# Side-chain replacements in a minibinder interface with an OmpA family protein

## The starting interface

The target was an OmpA family protein from Burkholderiales, possibly shown here as one domain of the full protein.

Target sequence: MNTRITLAALVLLATPWLAQAQTVMVYGEGQQPTAQEVADILFRGASEATKLRGQAPINGRSPFALLEQTPTKNPTEASAVSVPVPFDFDSATLNPKARQQLDVIAEGIRLTEGTVKVVVEGHTDAKGSVHYNESLSLRRASAVRNYLVNVKKIPVTQLGVEGKGPHKLLDKSDPYNGSNRRVQFRAG

Starting binder sequence: DLDFFEFFLRLFGFSDETIDFIMRDMRAMIRDDRANGFDDFDFDFYLDDFLNLFFYYYYRYLR

The predicted pose of the binder on its target:
Amino acid sequence: MNTRITLAALVLLATPWLAQAQTVMVYGEGQQPTAQEVADILFRGASEATKLRGQAPINGRSPFALLEQTPTKNPTEASAVSVPVPFDFDSATLNPKARQQLDVIAEGIRLTEGTVKVVVEGHTDAKGSVHYNESLSLRRASAVRNYLVNVKKIPVTQLGVEGKGPHKLLDKSDPYNGSNRRVQFRAG
Amino acid sequence: DLDFFEFFLRLFGFSDETIDFIMRDMRAMIRDDRANGFDDFDFDFYLDDFLNLFFYYYYRYLR
């Protein structure tokens, strides 16, 4: 057997291990998900969460906690949804534009018919202290979850919240970029 | 209610400073709910928020 063929096989076998990441569908300004896109992404995330839990017991913590996040514009590749919910500075107030985005997310969650536990994650950029950003991100995630429960009537037991502060940057090359300020929805 | 959460934190030996941080965040979330037009306390809501704060500080300061 030619040694060049053996080297190519080794490289191919090693590559999948470097691709362990949570793929996040990023919706930008003027983009809206469809309810079906949200549901499909959440179902995919639930399947991935089940596989990850089978390899490492986490006791209710996210099976995605150790994974890096990779943005995509292709919803068929994603297992989490990122939306740029517009918050004013130091605020968790949901303006009408934020509520419109959340209405679509809620319909997507409803299409899972209660079979997917959904975690709302708040994220910040790296500006300011870590503690401040952890607090603010949790406040924002909680406000989003509470809208989904109180206005969109999603059962509270289907939803969780996490404040991630600046610890899971989407744009690592620019930690202060506004794209890092977002709300994510993933399977629990 | 909030008194139960604070008692639970003291039972686990968190410092007064850490308890103050956690309880301040819990109170802020309640105020945010009121500002958004949500005024009903639901224990299941704040239990999840509390557990997130609890485990975050547990792994940071008590582990």
């Amino acid at each position: 057997m030619n040694t060049r063929i053996t080297l190519a096989a080794l490289v191919l076998l090693a590559t999948p291990w470097l691709a362990q990441a949570q793929t996040v569908m990023v919706y930008g300004e003027g983009q809206q998900p469809t309810a079906q896109e949200v549901a499909d992404i959440l179902f995919r995330g639930a399947s991935e969460a089940t596989k990850l839990r089978g390899q490492a017991p986490i006791n209710g913590r996210s099976p995605f906690a150790l994974l890096e996040q990779t943005p995509t514009k292709n919803p068929t590749e994603a297992s989490a949804v990122s939306v740029p919910v517009p918050f004013d500075f130091d605020s968790a107030t949901l303006n009408p534009k934020a509520r419109q985005q959340l209405d679509v997310i809620a319909e997507g969650i409803r299409l899972t018919e209660g079979t997917v536990k959904v975690v709302v994650e708040g994220h910040t950029d790296a500006k300011g202290s870590v503690h401040y950003n952890e607090s603010l991100s949790l406040r924002r995630a909680s406000a989003v979850r509470n809208y989904l429960v109180n206005v969109k009537k999603i059962p509270v037991t289907q939803l969780g919240v996490e404040g991630k502060g600046p610890h899971k940057l989407l744009d690592k090359s620019d930690p202060y970029n506004g794209s890092n300020r977002r709300v994510q929805f993933r399977a629990g | 209610d909030l008194d139960f959460f604070e008692f639970f934190l003291r039972l686990f030996g968190f410092s007064d400073e850490t308890i103050d941080f956690i309880m301040r965040d819990m109170r802020a979330m309640i105020r945010d709910d009121r500002a958004n037009g949500f005024d009903d306390f639901d224990f299941d809501f704040y239990l999840d928020d509390f557990l997130n704060l609890f485990f975050y500080y547990y792994y940071r300061y008590l582990r």

The binder was a minibinder that met the target mainly through its helices 2 and 3 and the loop between them. On the target, the site was built largely from helical residues between His131 and Val151, joined by Arg99, the loop from Ala92 to Leu94, and Val156 and Val161. It was a mostly polar surface: Arg139 and Arg145 supplied positive charge, Glu134 negative charge, and Leu138 a greasy patch.

Binder helix 2 placed Asp32 against Arg139 in a salt bridge, while Asp25 and Asp33 hydrogen-bonded to Ser135 and Asn146. Helix 3 placed Asp49 against Arg145 and Tyr57 against His131. Every structure and every verdict on binding below was computed; nothing was measured at the bench.

## Helix 2 and the loop at Phe38

The first round made the replacement p.Met29Pro. Met29 sat on binder helix 2, where its long, flexible side chain lay against Leu138, Arg139 and Ser142 of the target. Affinity of the binder for the target following p.Met29Pro, with the parent as reference, was predicted to decrease, and the parent was kept. No dependable placement of Pro29 was obtained. Proline is poorly tolerated within helices, so a disturbed helix 2 probably contributed.

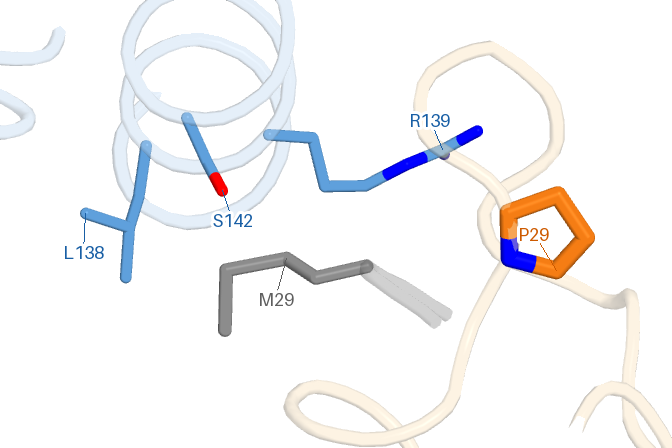
Close-up of p.Met29Pro laid onto the earlier design's pose, with the old side chain in gray, the new one in orange and target residues Leu138, Arg139 and Ser142 in blue. Here and below, any dashes link polar atoms that lie close in one sampled model; some don't hold up in repeat predictions, and the text doesn't count them.

The next round tested p.Asn36Gln, near the end of helix 2. The side chain of Asn36 hydrogen-bonded to the backbone of Ala92 and Leu94 and rested on Leu94, while its own backbone hydrogen-bonded to Arg99. The complex formed by the target and the binder bearing p.Asn36Gln was predicted to be looser than with the parent, which therefore stayed in place. The model did not settle on an interface for Gln36. Glutamine keeps the amide but is longer, which may have suited the close contact with the loop poorly.

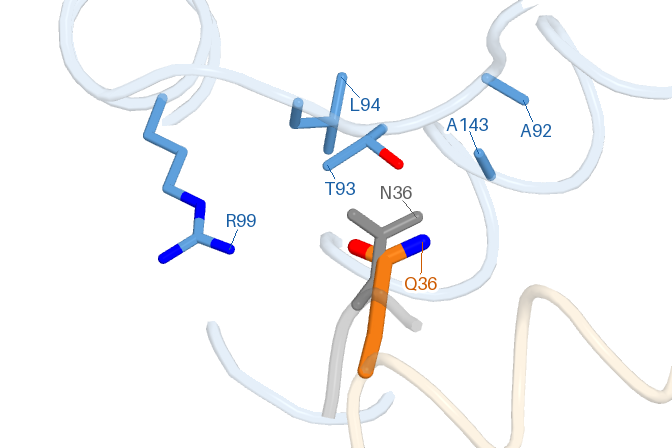
Close-up of p.Asn36Gln with target residues Ala92, Thr93, Leu94, Arg99 and Ala143.

Attention then moved to the loop after helix 2, with p.Phe38Tyr. Phe38 lay against Asn146, Tyr147, Asn150 and Val151 of the target. Carrying p.Phe38Tyr, the binder was expected to attach to the target less firmly, and the replacement was dropped. The position of Tyr38 could not be trusted. The ring was retained, so the added polar hydroxyl is the likelier source of the trouble.

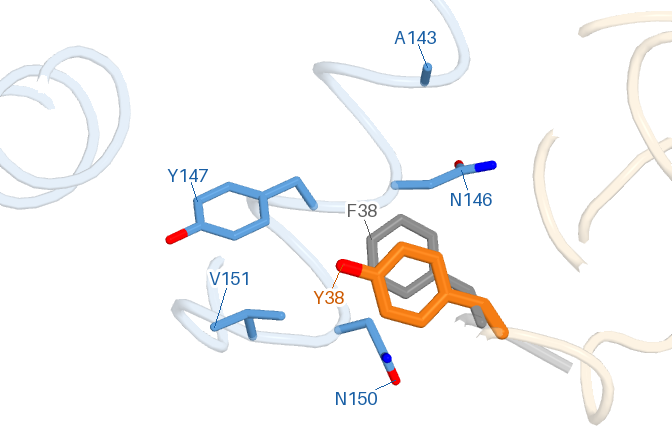
Close-up of p.Phe38Tyr with target residues Ala143, Asn146, Tyr147, Asn150 and Val151.

## Helix 3 from His131 to Val156

On helix 3, p.Tyr57Phe removed only a hydroxyl. Tyr57 had both hydrogen-bonded to His131 of the target and packed against it. It would seem from the prediction that p.Tyr57Phe left affinity for the target lower, so the parent was retained. No reliable contacts could be assigned to Phe57. Since the aromatic ring remained, loss of the polar group is the simplest explanation.

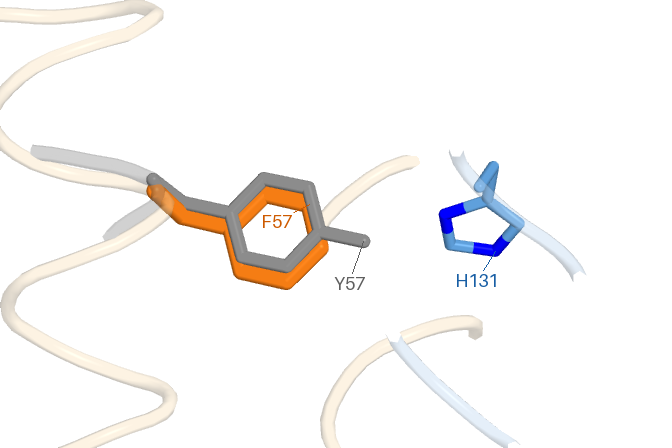
Close-up of p.Tyr57Phe laid onto the earlier design's pose, with target residue His131.

The following round took p.Phe45Leu, at the start of helix 3. Phe45 packed against Arg145, Asn146, Val149 and Val156 of the target. With p.Phe45Leu, predicted binding improved, and this design became the new parent. Leu45 kept all four packing partners, and its backbone gained a hydrogen bond to Arg145. Binder Asp48 also formed a salt bridge with Arg145. A smaller nonpolar side chain apparently sufficed here and may have let the helix sit more favorably.

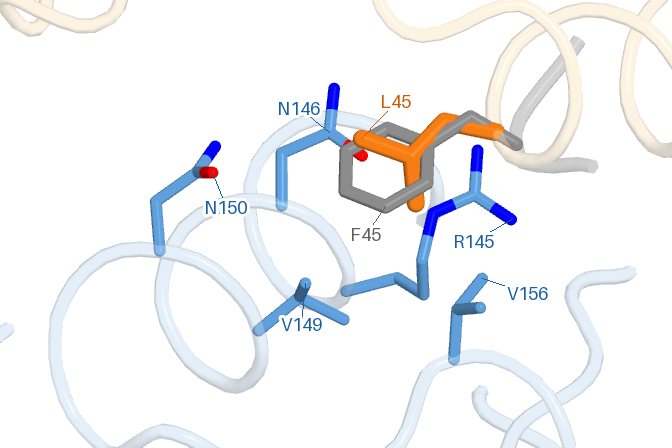
Close-up of p.Phe45Leu with target residues Arg145, Asn146, Val149, Asn150 and Val156.

## Both helices around Arg139 and Arg145

A combined round carried p.Ala28Met/Met29Ala/Asp49Glu. In the parent, Ala28 packed on Arg139, Met29 on Leu138 and Arg139, and Asp49 hydrogen-bonded to Ser142 while forming a salt bridge with Arg145. When the three replacements were introduced into the parent, modelled binding to the target was weakened severely, and they were discarded. None of the new side chains could be placed with assurance. The set altered side-chain size at three contact points at once, so the loss cannot be assigned to any one of them.

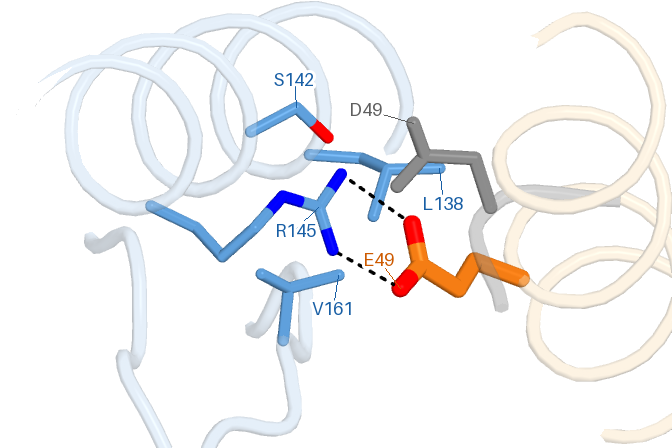
Close-up of p.Asp49Glu with target residues Leu138, Ser142, Arg145 and Val161.

Loop position 38 was revisited with p.Phe38Val, the Phe38 contacts being those already described. Affinity of the binder for the target following p.Phe38Val, with the parent as reference, was predicted to be maintained; the parent was not replaced. Val38 touched only Asn150. Asp49 gained a hydrogen bond to Asn146, and Asp48 and Arg60 packed on Arg145 and His131. In exchange, the hydrogen bonds from Asn36 to Arg99, Asn52 to Val161 and Tyr57 to His131 disappeared. These gains and losses may have offset one another, with valine preserving the nonpolar character of the position.

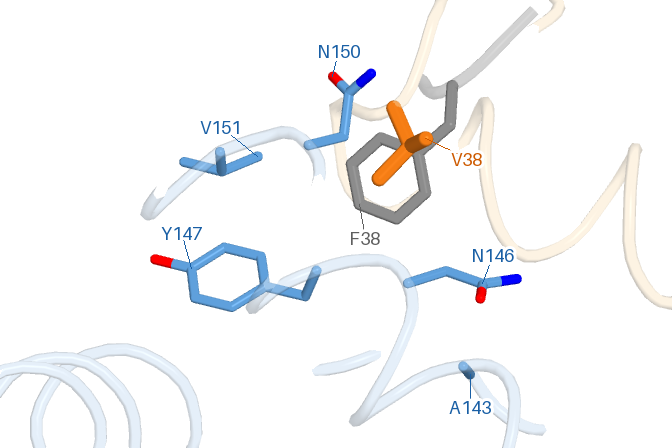
Close-up of p.Phe38Val with target residues Ala143, Asn146, Tyr147, Asn150 and Val151.

Next came p.Asn36Asp/Asp49Phe/Asn52Ile. Asn36 held the Ala92–Leu94 loop and Asp49 held Ser142 and Arg145, while Asn52 packed on Leu138 and hydrogen-bonded through its side chain to the backbone of Val161. The complex formed by the target and the binder bearing these replacements was predicted to be much looser than with the parent, which was kept. No trustworthy interface emerged. Two polar side chains had become nonpolar and a neutral one charged, but the round could not separate their effects.

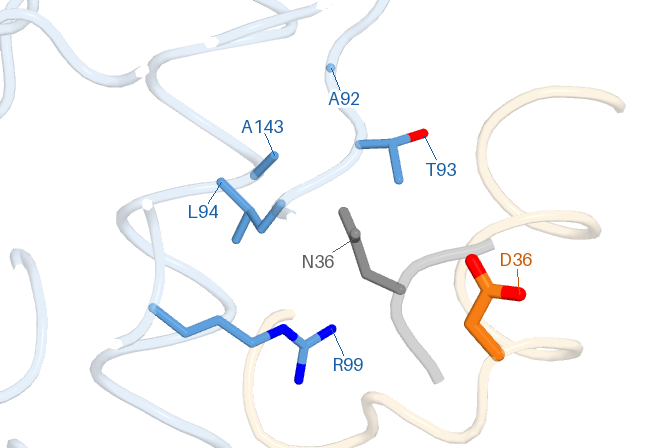
Close-up of p.Asn36Asp laid onto the earlier design's pose, with target residues Ala92, Thr93, Leu94, Arg99 and Ala143.

## The His131 contact and the Asn146 side

In p.Tyr57Leu, the residue facing His131 lost its ring as well as its hydroxyl. Carrying p.Tyr57Leu, the binder was expected to attach to the target far less firmly, and the parent stood. Leu57 had no dependable placement. Leucine offers neither aromatic stacking nor hydrogen bonding to a histidine, which fits the large predicted loss.

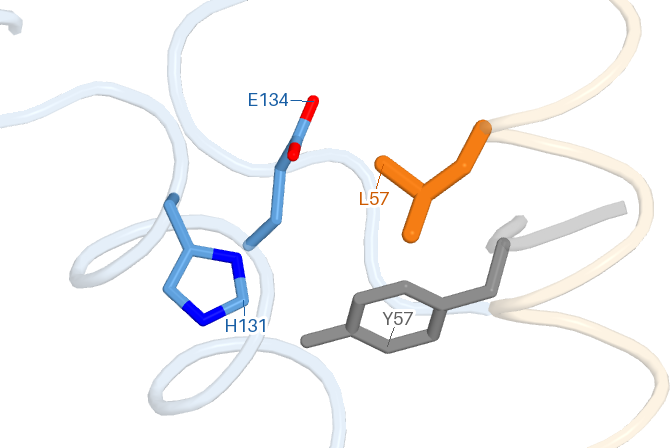
Close-up of p.Tyr57Leu laid onto the earlier design's pose, with target residues His131 and Glu134.

Another combination, p.Asn36Asp/Asp44Ala/Asp49Asn, touched both helices. Asn36 and Asp49 had their established contacts with the loop and with Ser142 and Arg145; Asp44 merely grazed Val156. It would seem from the prediction that p.Asn36Asp/Asp44Ala/Asp49Asn left affinity for the target far lower, and the set was rejected. The new contacts could not be resolved. Asn49 could no longer form a salt bridge with Arg145, but with Asn36 altered too, the cause remained shared.

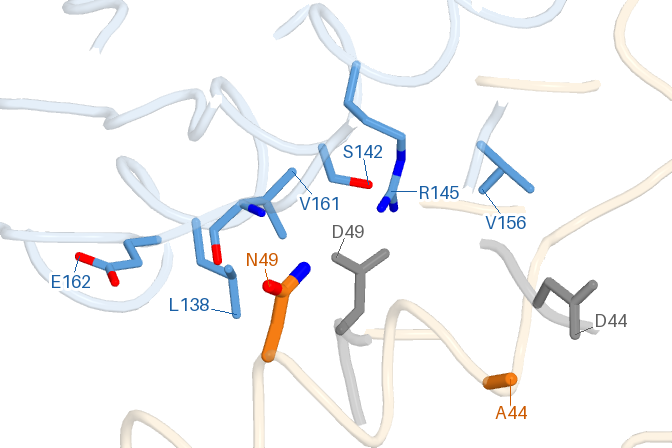
Close-up of p.Asp49Asn and p.Asp44Ala laid onto the earlier design's pose, with target residues Leu138, Ser142, Arg145, Val156, Val161 and Glu162.

The round with p.Asp33Gln/Tyr46Asn/Asp49Ser again worked on both helices. Asp33 hydrogen-bonded to Asn146 and packed on it, Tyr46 only brushed Asn146, and Asp49 engaged Ser142 and Arg145. With p.Asp33Gln/Tyr46Asn/Asp49Ser, predicted binding held steady, and the parent was left unchanged. The binder shifted on the target. Gln33 kept both interactions with Asn146, Asn46 packed on Val156, and Ser49 hydrogen-bonded to Arg145. Leu45 lost its packing on Arg145, Val149 and Val156, while Asp25, Asn52 and Tyr56 gained contacts with Ser135, Gly160 and Leu138. The retained polar contacts may have helped offset the losses.

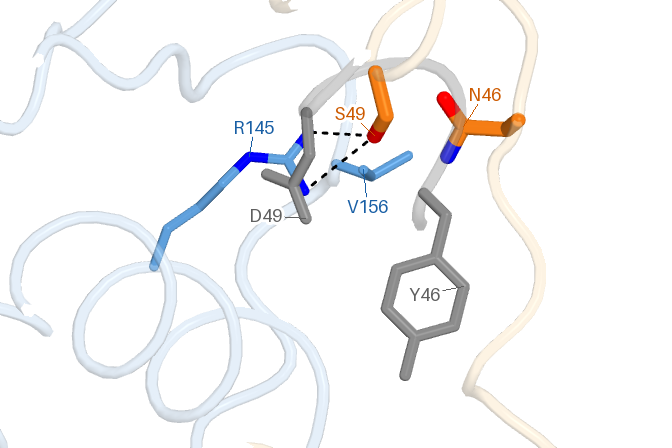
Close-up of p.Asp49Ser and p.Tyr46Asn, with the old binder laid onto the new pose and target residues Arg145 and Val156.

The set p.Met29Ala/Asp33Tyr/Tyr46Lys followed. Met29 packed on Leu138 and Arg139, Asp33 bound Asn146, and Tyr46 was at the margin of the same residue. When these replacements were introduced into the parent, modelled binding to the target was weakened greatly, and the parent persisted. No stable arrangement of the new side chains was found. Shortening Met29 removed nonpolar surface, a plausible contributor but not one this round isolated.

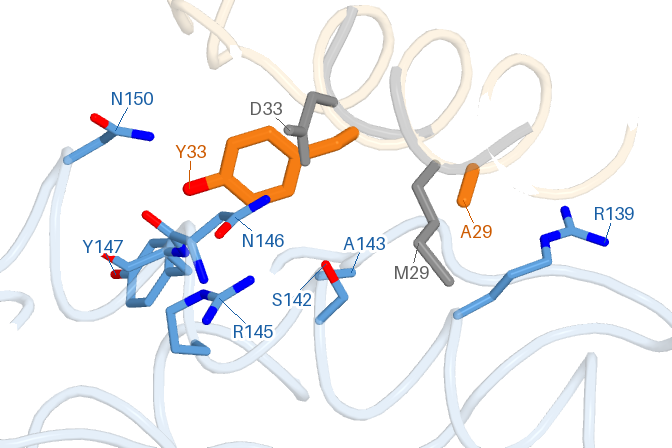
Close-up of p.Met29Ala and p.Asp33Tyr laid onto the earlier design's pose, with target residues Arg139, Ser142, Ala143, Arg145, Asn146, Tyr147 and Asn150.

## The Ala92–Leu94 loop and the start of helix 3

Here p.Asn36Asp was made alone, at the residue whose side chain met the backbone of Ala92 and Leu94. Affinity of the binder for the target following p.Asn36Asp, with the parent as reference, was predicted to decrease sharply, so Asn36 was retained. Asp36 gave no credible set of contacts. Aspartate is close to asparagine in size, which points to the exchange of a neutral amide for a negative charge.

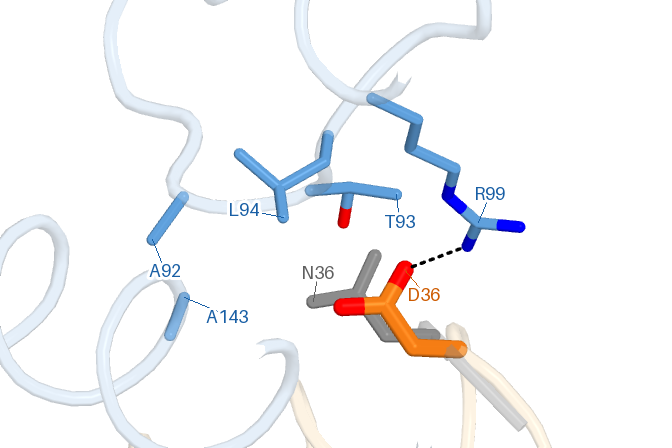
Close-up of p.Asn36Asp with target residues Ala92, Thr93, Leu94, Arg99 and Ala143.

Three helix 3 positions changed together in p.Asp44Val/Leu45Phe/Asn52Asp. Asp44 lay at the edge of Val156, Leu45 contacted Arg145, Asn146, Val149 and Val156, and Asn52 contacted Leu138 and Val161. The complex formed by the target and the binder bearing this set was predicted to be looser than with the parent, which remained the reference. The pose moved, leaving Val44 and Phe45 without lasting target contacts, while Asp52 formed a salt bridge with Lys117. Asp25, Tyr46 and Tyr56 gained packing on Ser135, Val156 and Leu138, but Asp48 lost Arg145, Asp49 lost Ser142 and Leu53 lost Leu138. The new salt bridge evidently did not make up for these losses.

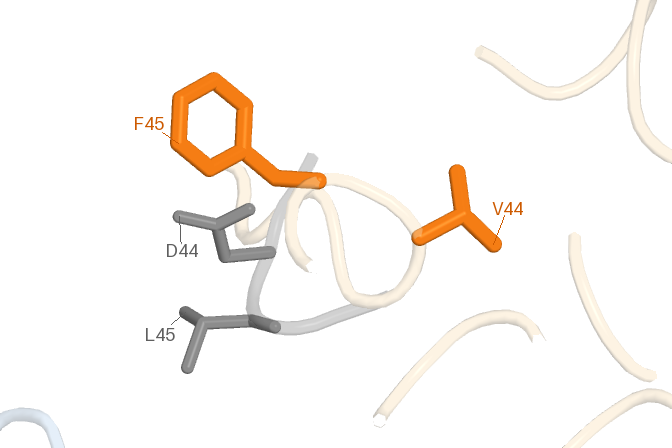
Close-up of p.Leu45Phe and p.Asp44Val, with the old binder laid onto the new pose and no target residue drawn.

## The loop residue and the Arg145 cluster

With p.Phe38Arg, a positive charge entered the loop where Phe38 lay against Asn146, Tyr147, Asn150 and Val151. Carrying p.Phe38Arg, the binder was expected to attach to the target less firmly, and the parent was kept. Arg38 could not be positioned reliably. A charged side chain was probably a poor substitute for a nonpolar one.

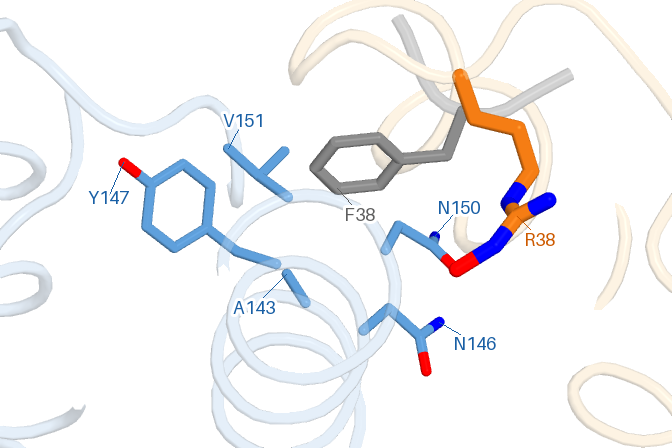
Close-up of p.Phe38Arg with target residues Ala143, Asn146, Tyr147, Asn150 and Val151.

On helix 3, p.Asn52Asp was then tested by itself. Asn52 packed on Leu138 and its side chain hydrogen-bonded to the backbone of Val161. It would seem from the prediction that p.Asn52Asp left affinity for the target higher, and the design was carried forward as the new parent. Asp52 formed a salt bridge with Arg145, hydrogen-bonded to Ser142 and packed on Val161. Asp49 now hydrogen-bonded to Asn146, Tyr56 packed on Leu138, and Arg60 formed a salt bridge with Glu134. Packing by Asp33 on Asn146, Phe38 on Asn150 and Leu45 on Arg145 was lost. Negative charge beside Arg145 offers the most direct explanation.

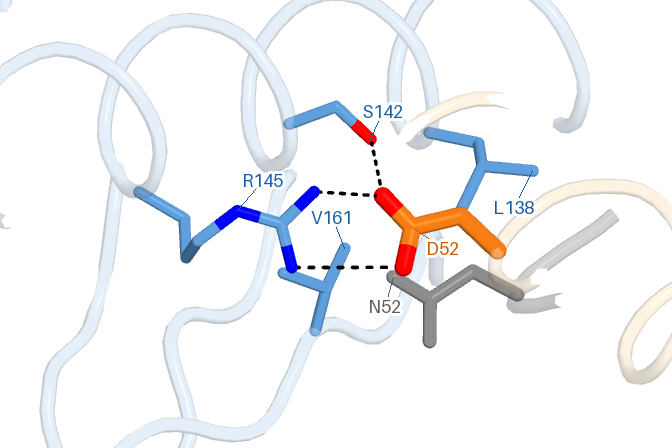
Close-up of p.Asn52Asp, with the old binder laid onto the new pose and target residues Leu138, Ser142, Arg145 and Val161.

The round with p.Phe21Glu/Phe38Val/Asp49Asn started from that parent. Phe21, on helix 2, scarcely reached His131; Phe38 packed on Asn146, Tyr147 and Val151; and Asp49 hydrogen-bonded to Asn146. With p.Phe21Glu/Phe38Val/Asp49Asn, predicted binding improved, and the set was adopted. Glu21 hydrogen-bonded to His131, Val38 packed on Asn150, and Asn49 kept its bond to Asn146. Asp33 packed on Asn146 again, the backbone of Ala35 replaced that of Asn36 in bonding to Arg99, and Tyr56 hydrogen-bonded to His131. Met29 lost Leu138. The polar contact made by Glu21 may have helped, but the gain belongs to the set.

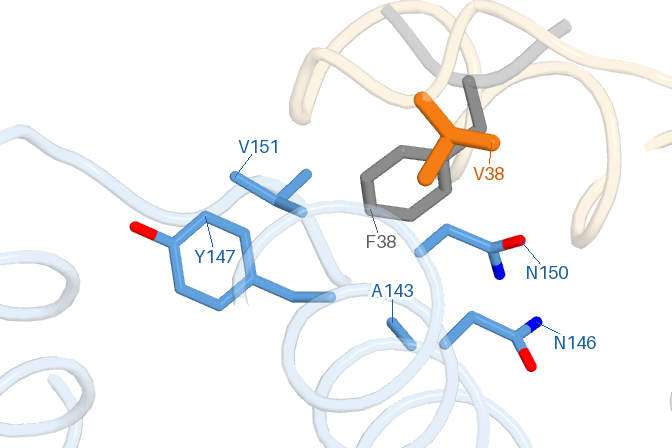
Close-up of p.Phe38Val with target residues Ala143, Asn146, Tyr147, Asn150 and Val151.

## The resulting complex

This last design was the overall best, with predicted binding far stronger than that of the starting design. It combined p.Phe21Glu/Phe38Val/Phe45Leu/Asp49Asn/Asn52Asp.

Final binder sequence: DLDFFEFFLRLFGFSDETIDEIMRDMRAMIRDDRANGVDDFDFDLYLDNFLDLFFYYYYRYLR

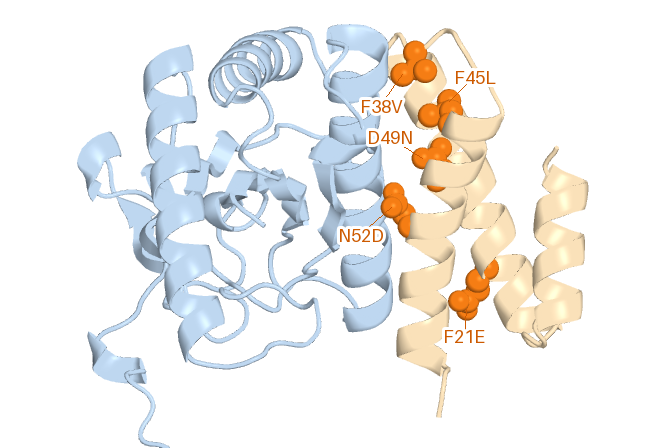
The whole final complex, with the target in pale blue, the binder in pale orange and the side chains that differ from the start as orange spheres.

## What this target wants from a binder

The predictions favored a neutral, compact amide at binder position 36, facing the backbone of Ala92 and Leu94. Asn36 served there; Gln36 was worse, and Asp36 alone was far worse.

Near Arg139 and Arg145, they favored negative charge. Asp32 paired with Arg139 throughout, and Asp52 helped when introduced alone by engaging Arg145. The same Asp52 within a losing combination reached Lys117 instead, so its value depended on the pose. Added positive charge is best avoided here: binder Arg31 already lay close to Arg139 in the final model.

Opposite His131, an aromatic residue with a hydroxyl was preferred at position 57. Phe57 was worse and Leu57 far worse, although Tyr57 only packed on His131 in the final model, so the hydroxyl's role there is less certain. Glu21 and Arg60 added polar contacts to His131.

Position 38 called for a nonpolar side chain: Phe and Val were both accepted, Tyr and Arg were not. At position 45, leucine was preferred to phenylalanine in the one direct comparison. Met29 is best left alone, since proline was harmful by itself and alanine appeared only in sets that failed badly.

Position 49 remains open. Asn and Ser occurred in sets that gained or held steady, yet Asn also occurred in one that failed alongside Asp36, and Glu and Phe were seen only in failing combinations. A polar residue able to reach Asn146 or Arg145 is the cautious choice.